Biochemist: How does a small helical protein grip a surface of prolines, methionines and a phenylalanine, which offer little for hydrogen bonding, while also accommodating the charged residues around them? The target is a DUF2249 domain-containing protein from Vibrio tapetis.

Target sequence: MDLQQVTSLDVSELEPPQPMQLITAALQKLAIGEVVSVKHRRIPFPLFDMLAGRFDYFCDEITSSHYQIYFWQLKDSKAKALAEHLSLNSRSKDQRDLEKLDLEKLALKKLGNHKSSSEHDK

The starting minibinder, 88 residues long: MKKLKKLSRKKAIKILKKAYKKVIKKGEIPKLSDKEYKKFIENARELLEKFREENGIDDDDEEELIYLAADIIWLILFRLFFGKDDDQ

Structural biologist: Binder helix 3 lies across the target's P16, P17, M20 and P46. Helix 1 meets target P17, and helix 2 meets target F45 and D49. All the structures and binding effects we discuss are computed predictions, not measurements.

Biochemist: Take the binder swaps F51Y and W74G. F51 rests on target F45, P46 and D49, and W74 on target P17, M20 and Q21.

Structural biologist: That variant scores below the starting design. Y51 keeps its neighbors and adds a hydrogen bond to D49, but G74 only grazes P17 and M20. Binder F78 picks up Q21, while binder K26 loses P17. Removing the large indole probably costs more than the new bond returns.

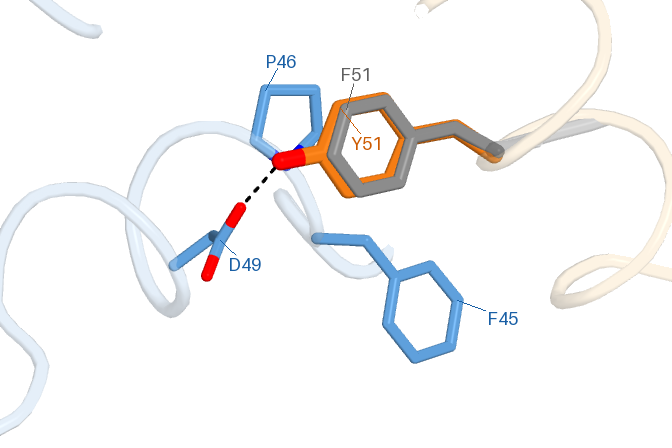
F51Y near target F45, P46 and D49, with the old binder laid onto the new pose; old side chains are gray, new ones orange and target residues blue. Here and below, any dashes link polar atoms that lie close in one sampled model; the description keeps to bonds found in a majority of the models.

Biochemist: What about N55A with R79Q? N55 in helix 2 touches target F45, and R79 in helix 3 just brushes target M50.

Structural biologist: The modelled interaction gets stronger, making this the best design so far. A55 still meets F45, and Q79 settles against M50. Shedding an amide and a charge beside nonpolar groups may help, though either swap could be responsible.

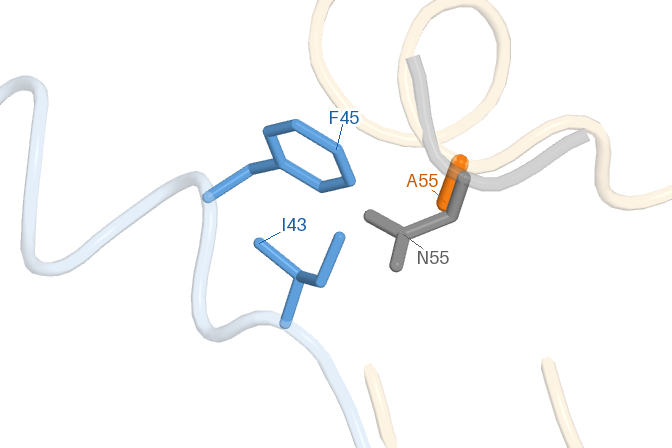
N55A beside target I43 and F45.

Biochemist: On that background, try K26E, E54A, L75F and Q79D. K26 touches target P17, E54 target F45, and Q79 target M50, while L75 sits among target M20, P46, L47 and M50.

Structural biologist: The calculation disfavors it. E26 and A54 keep their contacts, but F75 retains only M50, and D79 has no steady partner. A rigid ring may fit that hollow less well than leucine, although the other swaps cloud the cause.

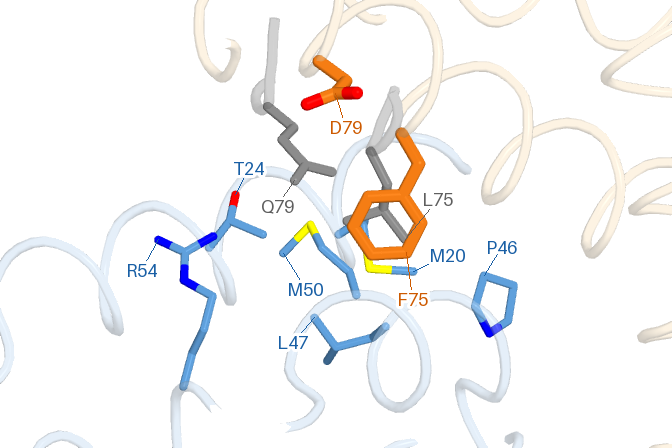
L75F and Q79D with target M20, T24, P46, L47, M50 and R54.

Biochemist: And E54W, Y67D, A70M and W74N? E54 meets target F45, Y67 target P16 and R42, A70 target P16, and W74 target P17, M20, Q21 and T24.

Structural biologist: This scores far below the best design so far. No reliable binding arrangement emerges, so I can't describe new contacts. Replacing two aromatics with small polar groups plausibly removes much of the cover over the prolines.

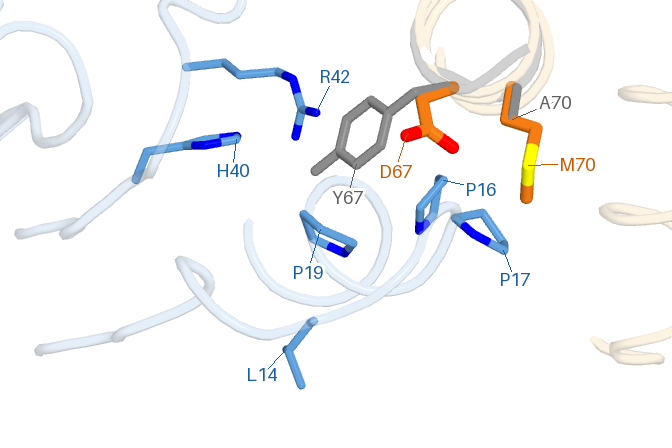
Y67D and A70M near target P16, P17, H40 and R42, with the variant laid onto the earlier design's pose.

Biochemist: How do F51V, E54Q, E64D and F82W fare? F51 and E54 share target F45, E64 forms a salt bridge with target R42, and F82 skims target Q28.

Structural biologist: The modelled interaction gets weaker. Q54 stays on F45 and W82 leans on Q28, but V51 loses D49 and D64 loses the salt bridge. Both of those side chains may simply be too short.

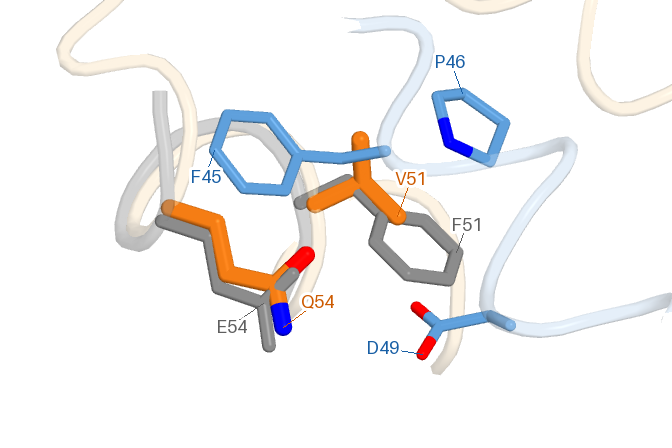
F51V and E54Q facing target F45, P46 and D49.

Biochemist: Suppose E54Q comes with F51H, again changing the pair over target F45.

Structural biologist: It scores about level with the best design so far and isn't kept. H51 reaches F45, P46 and D49 as phenylalanine did, and Q54 still meets F45. A flat, more polar ring seems to serve here too.

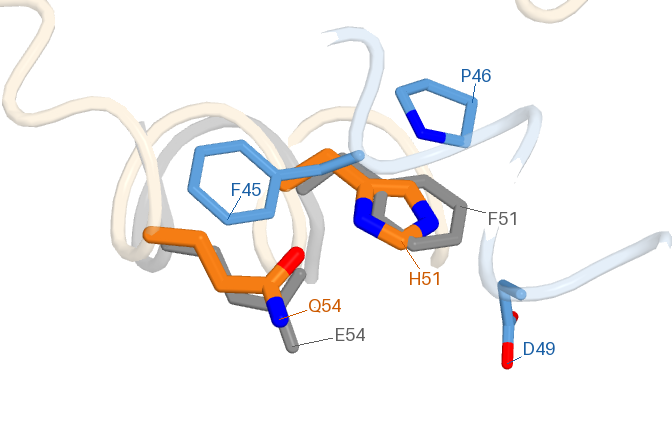
F51H and E54Q alongside target F45, P46 and D49.

Biochemist: Consider G27L with D71F. G27 in helix 1 lightly contacts target P17 and Q21, and D71 lies against target M20.

Structural biologist: The calculation strongly disfavors it, and the binder can't be placed with confidence. Both swaps add bulk where small residues sat close to the target, so crowding is a reasonable guess.

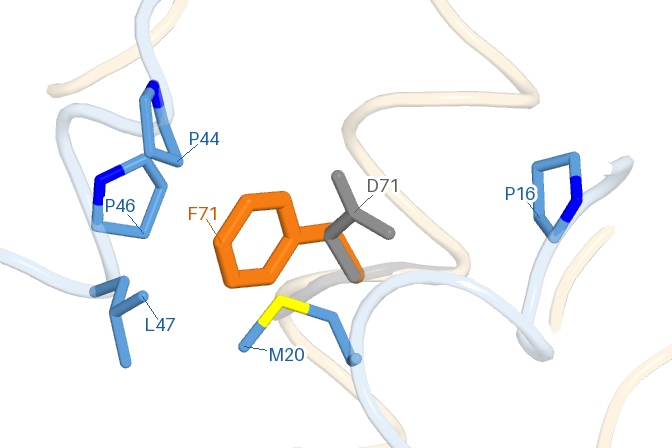
D71F among target P16, M20, P44, P46 and L47.

Biochemist: What of E64Q, L68S, D71S and L75V, all along helix 3? In order, the originals hold target R42, P46, M20, and the hollow lined by M20, P46, L47 and M50.

Structural biologist: The modelled interaction gets much weaker, again without a dependable pose. The variant removes the charge facing R42 and trims both leucines over P46, which together could undermine the helix's seating.

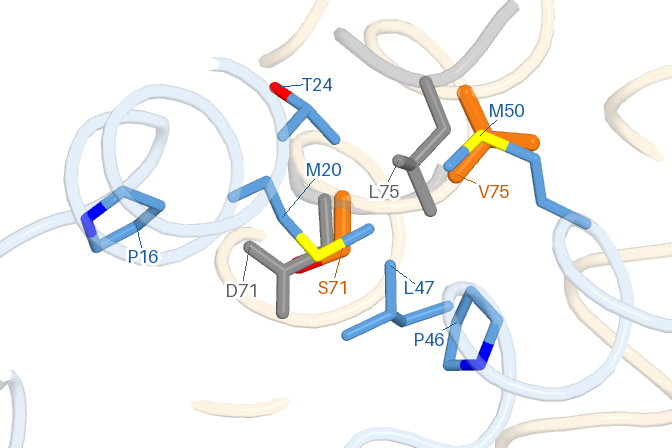
L75V and D71S near target P16, M20, P46, L47 and M50.

Biochemist: Now combine K26R, F51H, E54Q and D71T. The old residues include K26 on target P17, F51 and E54 on target F45, and D71 on target M20.

Structural biologist: This scores above the best design so far and replaces it. R26 keeps P17 and hydrogen-bonds to the backbone of target P16. T71 touches P46 as well as M20, while H51 and Q54 preserve the old contacts. Since that pair made little difference alone, the gain probably comes from arginine's hydrogen bond, from threonine replacing a charge in a nonpolar spot, or from both.

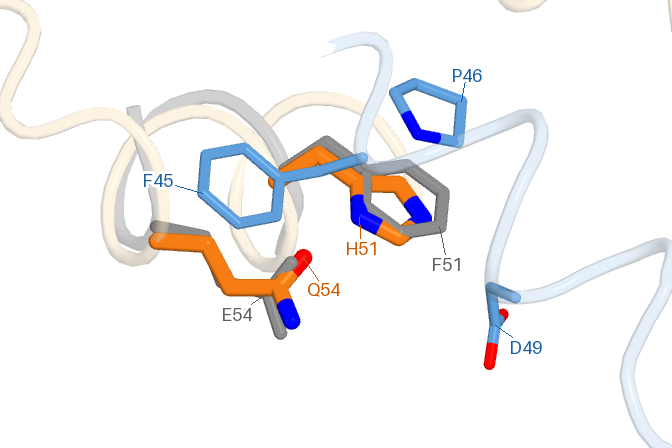
F51H and E54Q against target F45, P46 and D49.

Biochemist: From there, what do G27A and F78Y do? G27 grazes target P17 and Q21, and F78 lies on target T24 and Q28.

Structural biologist: The variant is favored by the calculation, and both swaps carry forward. A27 remains a glancing contact. Y78 keeps T24, adds target M50 and hydrogen-bonds to Q28. Its hydroxyl may suit this polar edge, but alanine could also steady helix 1.

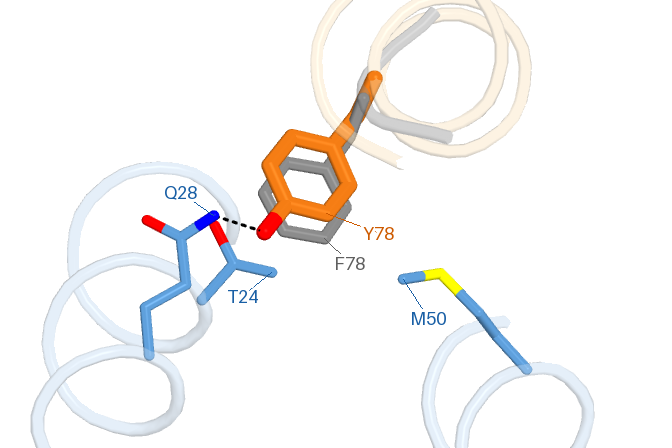
F78Y with target T24, Q28 and M50.

Biochemist: Then V23A with L68P? V23 sits on target P17, and L68 on target P46.

Structural biologist: It scores far below the best design so far. A23 still reaches P17, but P68 has no lasting target contact. Proline lacks the backbone NH that a helix relies on, so it may distort helix 3 besides giving up leucine's packing.

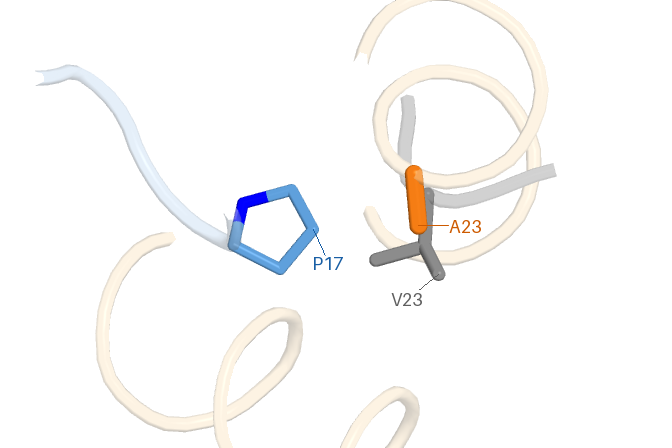
V23A next to target P17.

Biochemist: How about R26W and Y67A? In the current model, R26 has a salt bridge to target E15 alongside its P16 and P17 contacts. Y67 covers target P16, H40 and R42.

Structural biologist: The modelled interaction weakens sharply. W26 lies on P17 and target Q18 without arginine's polar bonds, A67 scarcely reaches P16 and R42, and binder Y78 loses its packing against Q28. Both swaps loosen the hold on the same proline-rich loop, which likely explains the drop.

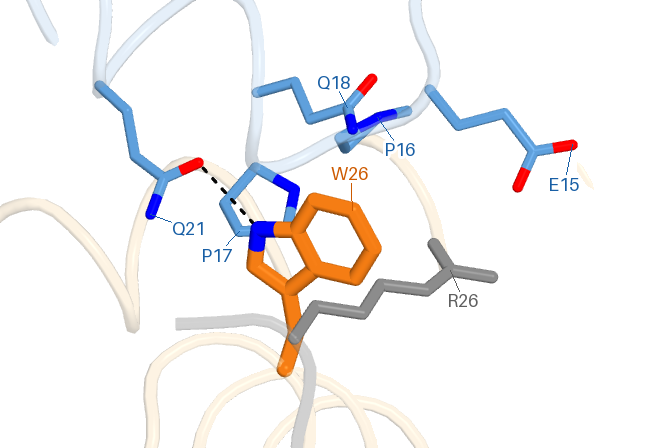
R26W near target E15, P16, P17, Q18 and Q21.

Biochemist: And K25E with L47Q, in binder helices 1 and 2? Neither original consistently touches the target.

Structural biologist: The calculation is essentially indifferent, and the best design so far stays. Neither replacement makes a steady contact, which is probably why these changes in charge and polarity matter so little.

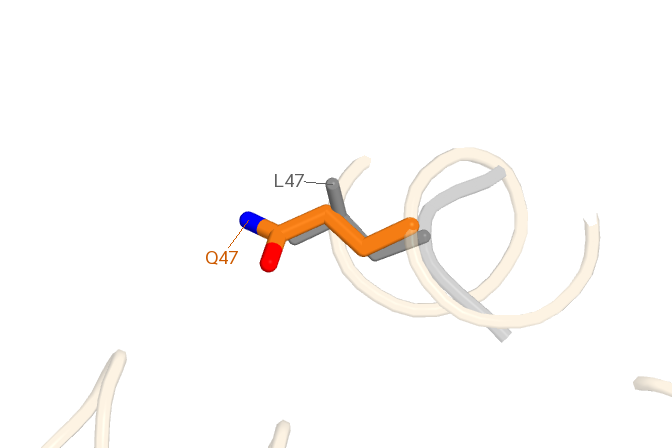
The binder's L47Q, with no target residue close enough to draw.

Biochemist: What happens with A55V and A70F? Those alanines face target F45 and P16, respectively.

Structural biologist: The variant is disfavored by the calculation. Both replacements keep their partners, and binder W74 even gains a hydrogen bond to target T24, so the contacts don't explain it. Extra bulk, or valine's poorer fit in a helix, might be involved.

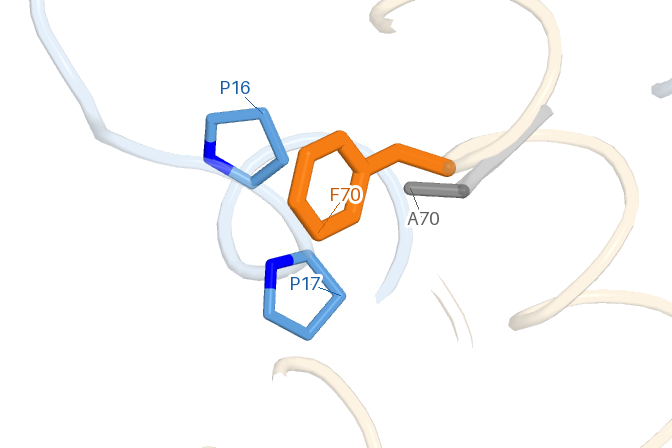
A70F beside target P16 and P17.

Biochemist: Try R26M with Q79W. R26 engages target E15, P16 and P17, and Q79 rests on target M50.

Structural biologist: That scores below the best design so far. M26 touches P17 and Q18, while binder K22 takes over the E15 salt bridge and meets P16. W79 contacts target R54 instead of M50, and binder Y78 loses M50 too. The missing backbone hydrogen bond and the uncovered methionine could each contribute.

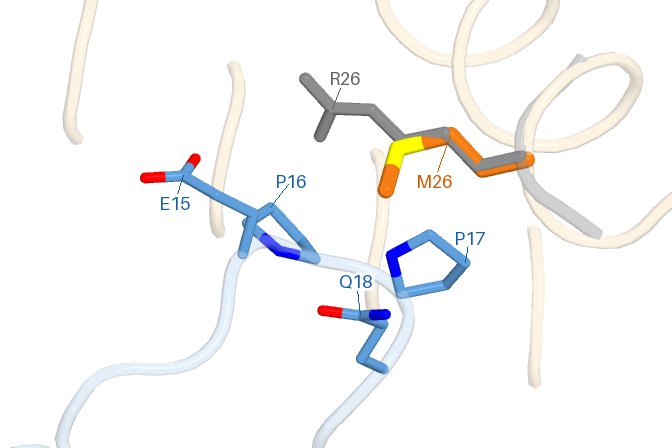
R26M with target E15, P16, P17 and Q18.

Biochemist: What about W74V and L75Q? W74 spans target P17, M20, Q21 and T24, and L75 nestles among target M20, P46, L47 and M50.

Structural biologist: The modelled interaction gets far weaker. V74 keeps only P17 and M20, and Q75 loses L47, though it hydrogen-bonds to the backbone of P46. Nearby binder residues shift: A27 gains packing on P17 and Y78 on M20 and Q21, but V23 leaves P17, T71 leaves M20, and Y78 loses its hydrogen bond to Q28. A smaller side chain and an amide probably fill this nonpolar center poorly.

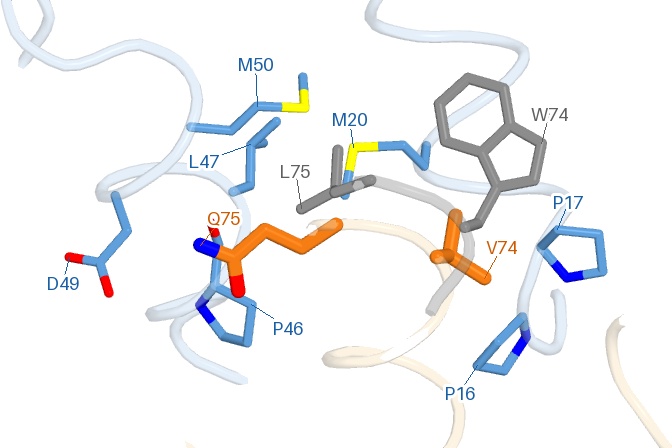
L75Q and W74V near target P16, P17, M20, P46, L47, D49 and M50.

Biochemist: Which design comes out best overall?

Structural biologist: The one carrying K26R, G27A, F51H, E54Q, N55A, D71T, F78Y and R79Q. It scores far above the start, and its interface is predicted with confidence.

Final sequence: MKKLKKLSRKKAIKILKKAYKKVIKRAEIPKLSDKEYKKFIENARELLEKHREQAGIDDDDEEELIYLAATIIWLILYQLFFGKDDDQ

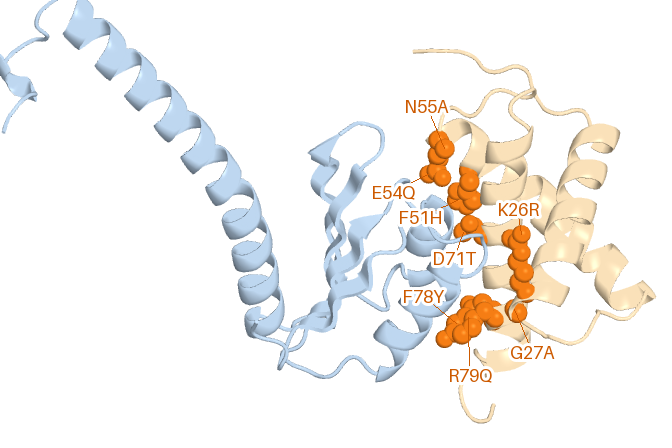
The whole final complex, with the target pale blue, the binder pale orange and side chains that differ from the start as orange spheres.

Biochemist: So what does this target want from a binder?

Structural biologist: The swaps came in groups, so individual preferences are inferences. The predictions favor a largely nonpolar face on binder helix 3: aromatic Y67 and W74 over the target's P16 and P17, leucines at 68 and 75 over its P46, and a compact, uncharged T71 against its M20.

Around that center, they favor polar groups long enough to reach partners: binder R26 to target E15 and the P16 backbone, E64 to target R42, and Y78 to target Q28, with binder K50 pairing with target D49 throughout the start and final designs. A flat ring at binder position 51 suits target F45, and Q79 suits target M50.

They argue against shrinking the central aromatics, adding bulk at binder positions 27, 55, 70 or 71, replacing L75 with a ring or a smaller or polar residue, and putting proline into helix 3. A new hydrogen bond is not predicted to rescue a variant that gives up central packing.